# Designing a nanobody against a MerR family transcriptional regulator

The target is a MerR family transcriptional regulator from Gammaproteobacteria.

Target sequence: MTKQQLSGLLLDDECYLTLNELCQACMTQTEWVIELVEEGILEPAGSEVDNWRFSGPSLSRARTVHHLQHDLGVNMAGAALALDLMEEIKLMRERLSMLERHY

Starting nanobody, numbered sequentially: EVQLVESGGGLVQPGGSLRLSCAASGFTISKYSMAWFRQAPGKEREFVAESASAELTFYGASVVGRFTMSRDDSKNTVYLQMNSLRAEDTAVYYCAAAKSPLFLDDYDYWGQGTLVTVSS

Folding the sequences together gives this model.
Amino acid sequence: MTKQQLSGLLLDDECYLTLNELCQACMTQTEWVIELVEEGILEPAGSEVDNWRFSGPSLSRARTVHHLQHDLGVNMAGAALALDLMEEIKLMRERLSMLERHY
Amino acid sequence: EVQLVESGGGLVQPGGSLRLSCAASGFTISKYSMAWFRQAPGKEREFVAESASAELTFYGASVVGRFTMSRDDSKNTVYLQMNSLRAEDTAVYYCAAAKSPLFLDDYDYWGQGTLVTVSS
């Protein structure tokens, strides 16, 4: 069973945030969000900063990177790697949980 | 025993305001991330706000600019100020706590919830 608690941070195809809205949601500066895009952590739709649209797991990923930088002091490249690994671990835990229901 | 007790819910008209409280016992909130979630009938539980520390706060997309979360470590209590309420804000609001919730489903302790109804 897939967990359903993340809908407030998961943006569907029809619901997205602008750059300013994402900054407000994370209580952060536009320069930081732009760095996330440059590092490939966020992949907004749109051709220019002024018309970027952030959807899918963008808010959740930004939150996780902010925690990693704040709590562990990792640089942006390290945060990107850690984020990818943590998301994979979460997926693996869900698969394991479903299998363990049969023991 | 760890407990989180929400209060302040009720019936309010669209455009109105409410302030929710969550009193914690059995632990001190100063070392914890505290969060608000909500769930409307038939819908997924939705992240509303998180105070990971005194300086680190996040808001869900649907409430940005309208809700403000705060914490008072001396009273072991967190608050959610809800302004410009809309019908879609109608839900049971839950307080939650965790020590290091790198993912939002890492919250371990949950309150019973307080109902907010936004209706004309």
């Amino acid at each position: 069973m897939t967990k359903q608690q993340l809908s407030g941070l998961l943006l569907d195809d029809e619901c997205y945030l602008t750059l300013n809205e994402l900054c407000q949601a994370c209580m952060t500066q536009t320069e930081w969000v732009i760095e996330l895009v440059e590092e490939g952590i966020l992949e907004p739709a749109g051709s220019e900063v002024d018309n970027w649209r952030f959807s899918g797991p963008s808010l959740s990923r930004a939150r996780t990177v902010h925690h990693l930088q704040h709590d562990l002091g990792v640089n942006m490249a390290g945060a990107a790697l850690a984020l990818d690994l943590m998301e994979e671990i979460k997926l693996m835990r869900e698969r394991l949980s479903m299998l363990e229901r049969h023991y | 025993e760890v407990q989180l007790v929400e209060s302040g819910g009720g019936l309010v008209q669209p455009g109105g305001s409410l302030r929710l409280s969550c009193a914690a016992s059995g632990f001190t909130i100063s070392k914890y991330s505290m969060a608000w979630f909500r769930q409307a009938p038939g819908k997924e539980r939705e992240f509303v706000a998180e105070s990971a520390s005194a300086e680190l706060t996040f808001y869900g997309a649907s409430v940005v600019g309208r809700f403000t979360m705060s914490r008072d470590d001396s009273k072991n209590t967190v608050y959610l100020q809800m302004n410009s309420l809309r019908a879609e804000d109608t839900a049971v609001y839950y307080c939650a706590a965790a020590k290091s919730p790198l993912f939002l489903d890492d919250y371990d302790y949950w309150g019973q919830g307080t109902l907010v109804t936004v209706s004309s």

All structures and binding outcomes here are computed predictions, and none has been measured.

## 1. Y59->D + F103->Y + L104->I

One would expect the Y59->D + F103->Y + L104->I mutant to bind far more weakly than the starting design, the first running best. In CDR2, Y59 had lain against target M27 and formed a backbone hydrogen bond with target A25. In CDR3, F103 had met target M86, and L104 target L6, L9 and R63. The mutant could not be placed reliably, and no single replacement can be blamed.

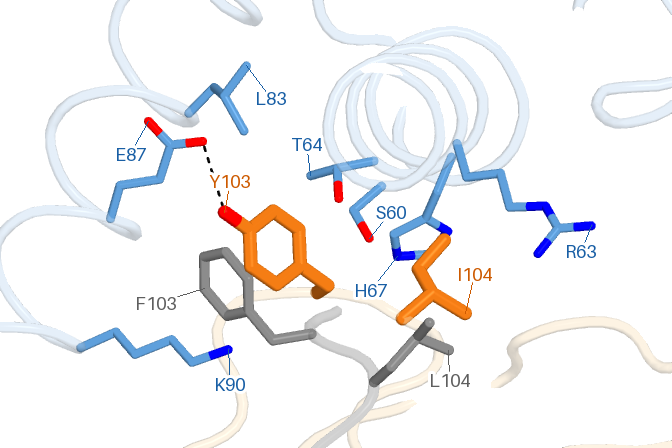
F103->Y and L104->I near target R63, T64 and E87, with old side chains in gray, new ones in orange and target residues in blue. Each close-up shows one of several predicted models, with close polar atoms joined by dashes; a bond that most other predictions lack is treated as absent in the text.

## 2. E50->W

Predicted binding after E50->W was much weaker. E50, in CDR2, had formed a salt bridge with target R63 and a hydrogen bond with target H67. The mutant's position was uncertain, but a bulky, uncharged indole cannot supply that salt bridge.

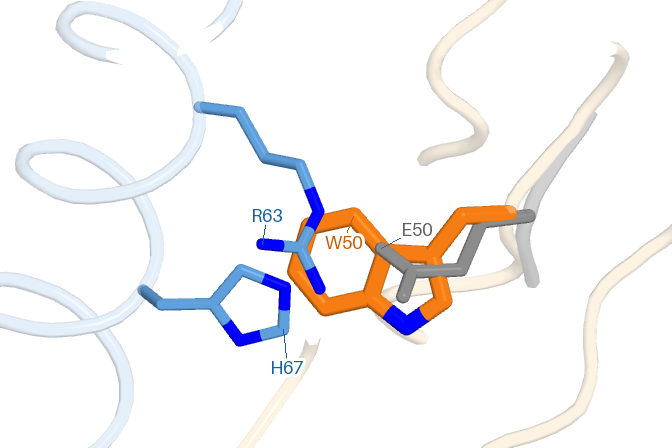
E50->W laid onto the earlier design's pose, with target R63 and H67.

## 3. P101->E

The effect of P101->E on modelled binding was detrimental. The backbone of P101 had hydrogen-bonded to target R63. Glutamate might seem a natural partner for arginine, yet no dependable pose emerged. Proline's ring may have been holding CDR3 in a useful shape.

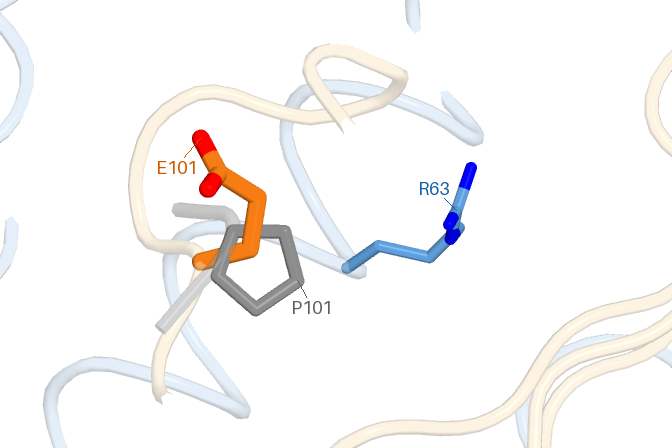
P101->E beside target R63.

## 4. L104->F

The L104->F mutant would be expected to bind more weakly than the running best. Leucine had nestled against target L6, L9 and R63. Phenylalanine is also hydrophobic, but its broad ring may fit poorly there, though the mutant's placement was too doubtful to tell.

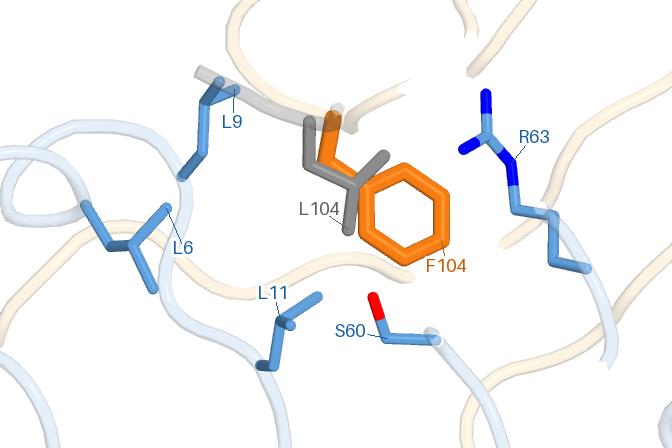
L104->F among target L6, L9 and R63.

## 5. A52->V

Binding after A52->V was computed to be far weaker. This CDR2 alanine had only grazed target H67, and the mutant had no trustworthy pose. The old contact does not explain so large a loss.

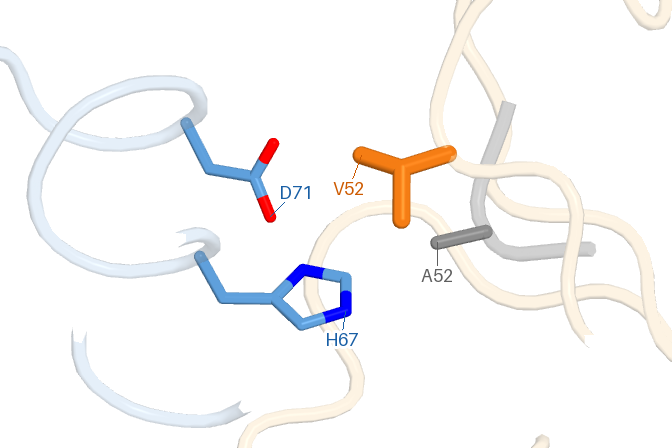
A52->V near target H67 and D71.

## 6. F58->L + Y59->W + L104->Q

The predicted effect of F58->L + Y59->W + L104->Q was strongly detrimental. In CDR2, F58 had rested against target C26, R63 and H66, with Y59 alongside on target M27. Removing one ring, enlarging the other and making position 104 polar could each have hurt, and the model settled on no clear arrangement.

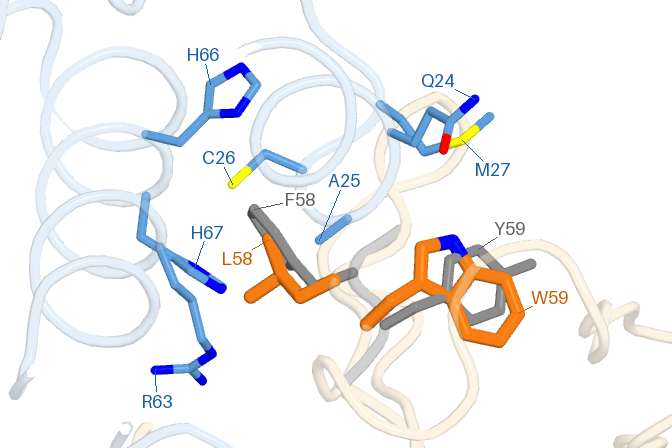
F58->L and Y59->W laid onto the earlier design's pose, with target C26, M27, R63 and H66.

## 7. F58->E + F103->Y

One would expect F58->E + F103->Y to loosen binding greatly. The two phenylalanines had covered the target around C26 and at M86, respectively. With no reliable pose the cause is uncertain, but trading a ring for a charge at 58 was chemically more drastic than adding a hydroxyl at 103.

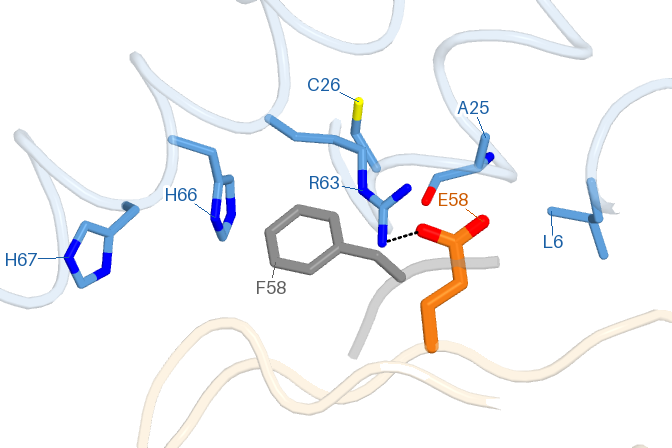
F58->E near target C26, R63 and H66.

## 8. A52->T + Y107->F

Modelled binding after A52->T + Y107->F was stronger, and this mutant became the running best. T52 hydrogen-bonded to target H66 and pressed against both H66 and H67. In CDR3, F107 brushed target R63, where tyrosine had made no lasting contact.

Elsewhere, binder A54 reached target H70, S100 reached D71 and L102 reached L72, while binder L56 left H70 and L104 left L6. Threonine resembles valine in shape, so its hydroxyl may suit these histidines better than a methyl does, but the gain belongs to the two replacements together.

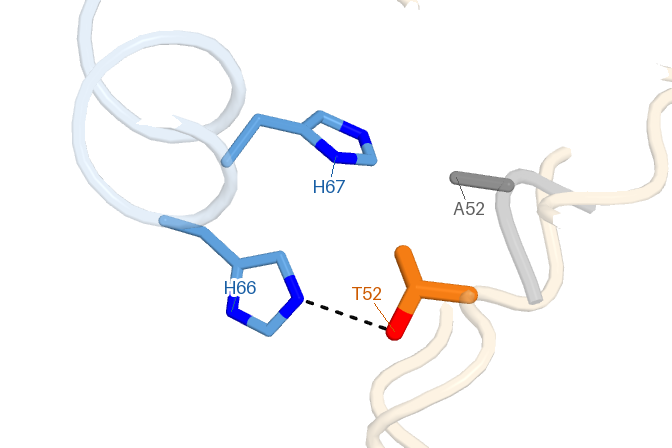
A52->T beside target H66 and H67.

## 9. T57->M + P101->Q

The effect of T57->M + P101->Q on predicted binding was severely unfavorable. T57, in CDR2, had lain against target M27, while P101 had met target H67 and bonded through its backbone to R63. No credible pose remained. Losing the proline may again have mattered, though methionine could share the blame.

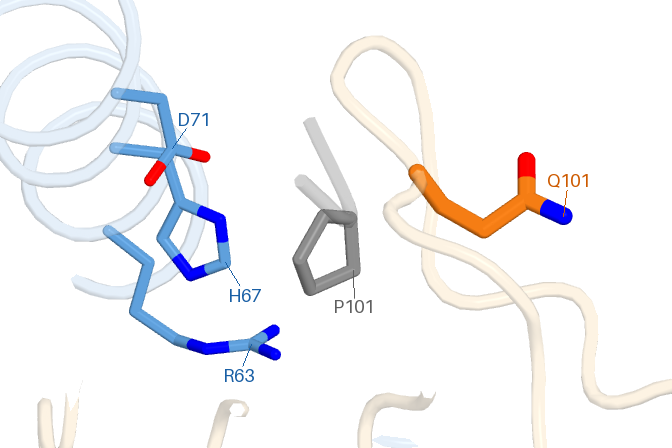
P101->Q near target R63, H67 and D71.

## 10. T52->V + Y59->K + F103->I

The T52->V + Y59->K + F103->I mutant would be expected to bind far less tightly than the running best. Valine removed the hydroxyl that could bond to target H66, and the other replacements removed rings from target M27 and M86. The complex was too uncertain to separate these effects.

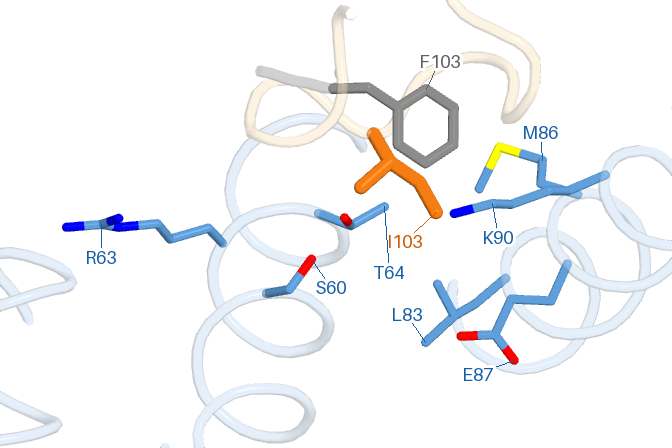
F103->I near target T64, L83 and M86.

## 11. T52->P

Computed binding after T52->P was weaker. Proline still touched target H67 but gave up threonine's hydrogen bond and packing with H66. Binder A54 also lost target H70, and binder L102 lost its backbone hydrogen bond to target T64, suggesting a disturbance that spread to CDR3.

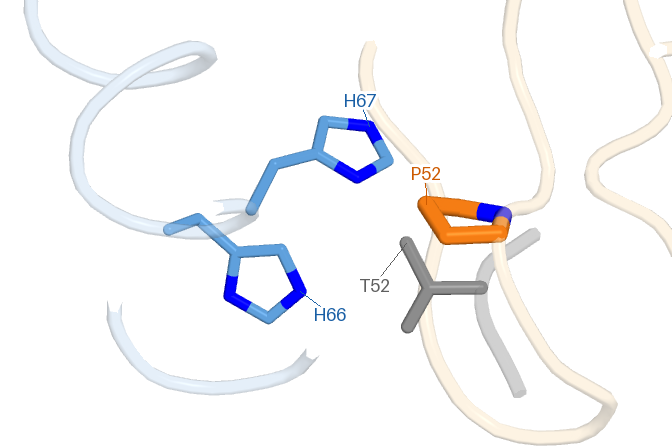
T52->P beside target H66 and H67.

## 12. E50->Q

The modelled effect of E50->Q was strongly detrimental. Glutamine keeps glutamate's size and can still form hydrogen bonds, yet the mutant found no convincing pose. Together with the tryptophan result, this points to the negative charge facing target R63 as the important feature.

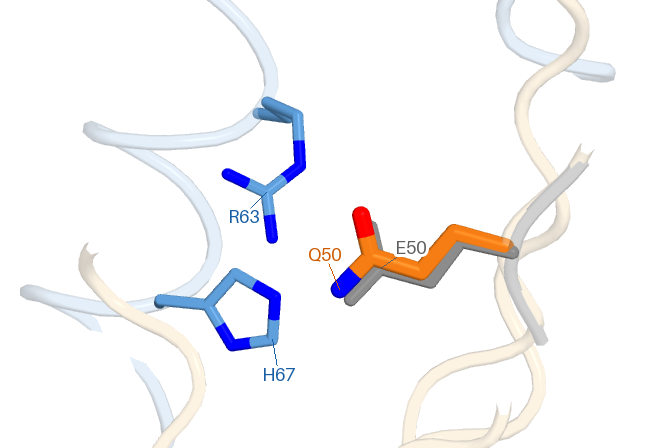
E50->Q laid onto the earlier design's pose, with target R63 and H67.

## 13. L56->H

One would expect the L56->H mutant to bind far more tightly, and it became the running best. This CDR2 leucine had simply leaned on target H66. Histidine kept that contact, reached target M27 and hydrogen-bonded to the backbone of target C26. A ring that can both pack and bond probably suits this partly polar spot.

The pose shifted too. Framework A61 met target L17, while binder T52 let go of target H66 and A54 of H70, so the T52 hydrogen bond was apparently dispensable in this arrangement.

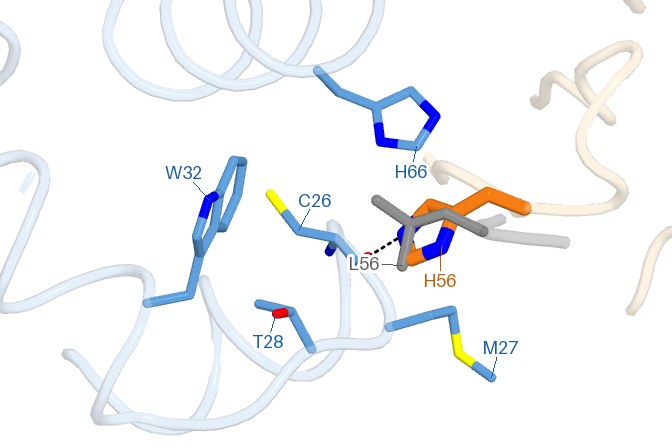
L56->H with target C26, M27 and H66.

## 14. T57->P + S100->G + F107->Y

Predicted binding after T57->P + S100->G + F107->Y was much weaker. T57 had only skimmed target A25, C26 and M27, and F107 target R63, whereas S100 in CDR3 had hydrogen-bonded to target D71. Proline and glycine both alter backbone flexibility and may have reshaped the loops, but no reliable pose was available to show it.

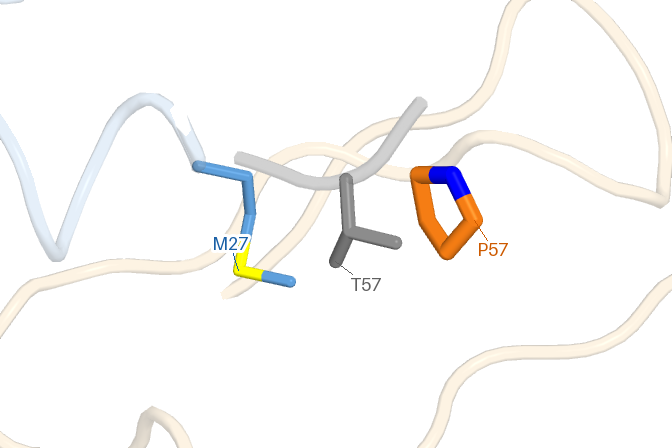
T57->P beside target M27.

## 15. T57->E + S100->L + F107->W

The computed effect of T57->E + S100->L + F107->W was roughly neutral, and the running best stood. E57 and W107 touched the target as lightly as their predecessors. L100 traded serine's hydrogen bond for packing against target D71 and L72. Binder F103 gained target E87, while binder L102 lost target H67 and its backbone bond to R63. Gains and losses may have cancelled.

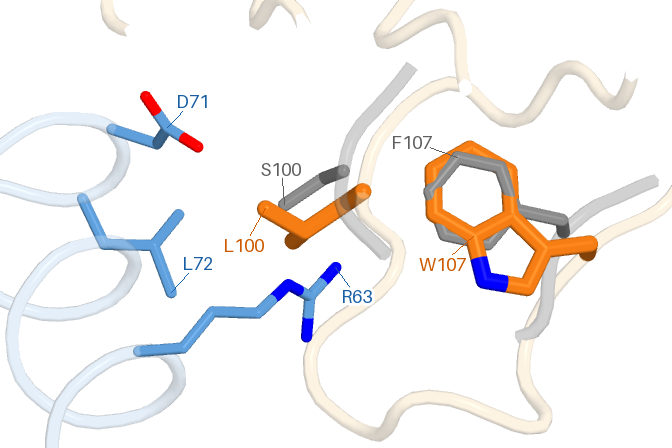
S100->L and F107->W with target R63, D71 and L72.

## 16. F103->Y

The F103->Y mutant would be expected to bind about as tightly as the running best, and was not kept. Phenylalanine had touched target T64 and M86. Tyrosine lay against target M86 and K90 and hydrogen-bonded to the M86 backbone, while binder T52 regained its bond and packing with target H66.

The new bonds brought no clear benefit, perhaps because polar groups must shed water to form them. The result also suggests that the accompanying replacements drove the losses in mutants 1 and 7.

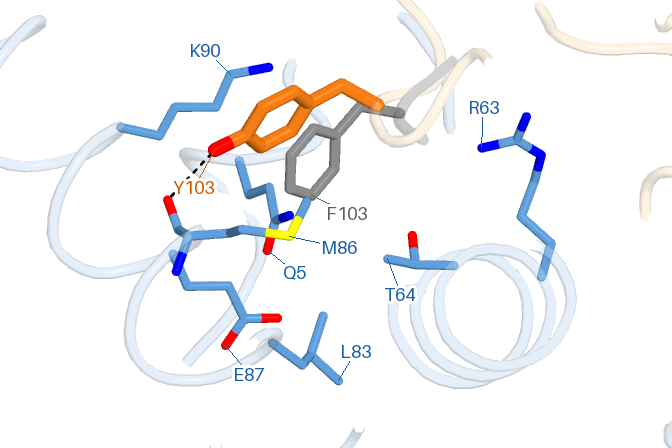
F103->Y near target T64, M86 and K90.

## 17. E50->Y + F103->Y + L104->R

Modelled binding after E50->Y + F103->Y + L104->R was far weaker. E50 and L104 had both contacted target R63, and this mutant removed the negative charge while adding a positive one. Its pose was unresolved, but since Y103 alone was tolerated, those two replacements are the likelier causes.

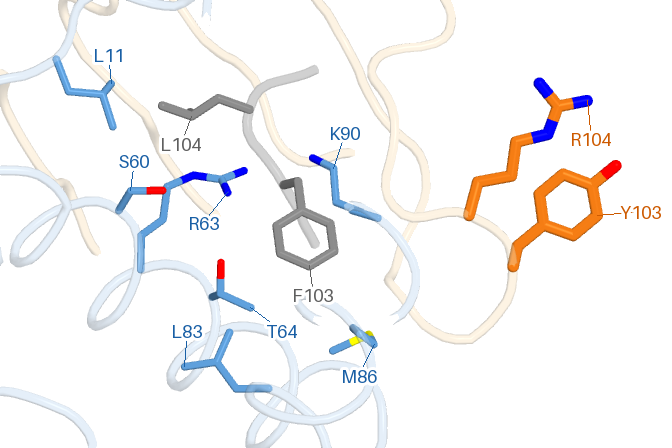
F103->Y and L104->R laid onto the earlier design's pose, with target S60, R63 and M86.

## 18. A54->D + F103->Y + L104->P

The predicted effect of A54->D + F103->Y + L104->P was favorable, making this the running best. In CDR2, A54 had lacked a steady contact. Aspartate hydrogen-bonded to target H66 and lay against H66 and H70, despite the like charge of target D71 nearby. Y103 again bonded to the backbone of target M86.

P104 kept leucine's contact with target R63, added S60 and made a backbone hydrogen bond to R63, while binder P101 and L102 lost theirs. Binder D105 gained a salt bridge with R63, and framework F47 settled against target L59 and R63. Because Y103 alone was neutral, D54, P104 or the combination probably supplied the gain.

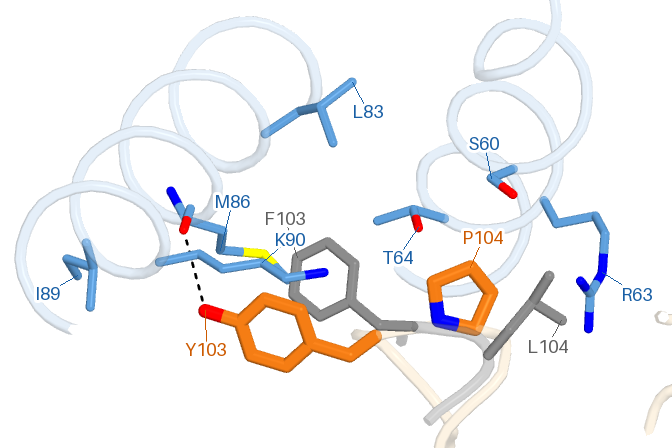
F103->Y and L104->P with target S60, R63 and M86.

## The overall best design

Mutant 18 was the best overall, carrying A52->T + A54->D + L56->H + F103->Y + L104->P + Y107->F. It had a confidently modelled interface and was predicted to bind far more tightly than the start.

Final sequence: EVQLVESGGGLVQPGGSLRLSCAASGFTISKYSMAWFRQAPGKEREFVAESTSDEHTFYGASVVGRFTMSRDDSKNTVYLQMNSLRAEDTAVYYCAAAKSPLYPDDFDYWGQGTLVTVSS

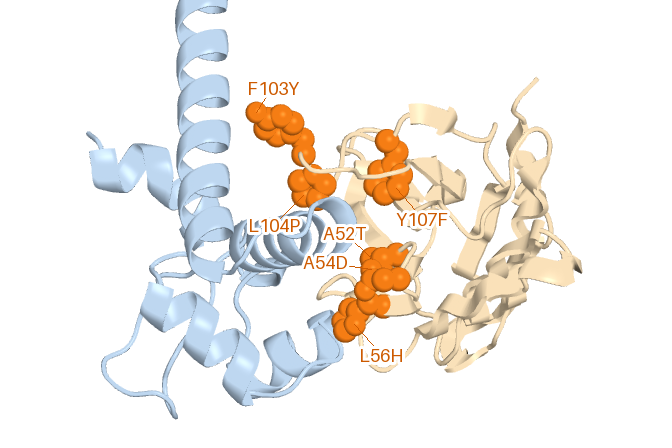
The final complex, with the target in pale blue, the binder in pale orange and side chains that differ from the start as orange spheres.

## What this target wants from a binder

The predictions favor acidic partners for target R63: glutamate at binder position 50, which also bonds to target H67, and aspartate at 105. Along target H66, H67 and H70, they favor small polar side chains such as T52 and D54, although neither was introduced alone.

The clearest single gain was histidine at 56, which bonds to the backbone of target C26. Beside it, the aromatic F58 and Y59 cover target C26 and M27, and every mutant that changed them fared badly, always with other replacements present.

In CDR3, the favored arrangement has proline at 101 against target H67, leucine at 102 against target L68 and L72, either phenylalanine or tyrosine at 103 on target M86, and a compact proline at 104 beside target S60 and R63. Positions 57, 100 and 107 tolerated one joint change, though not every change.

The predictions argue against removing the charge at 50, putting valine or proline at 52, giving up P101 or placing phenylalanine at 104.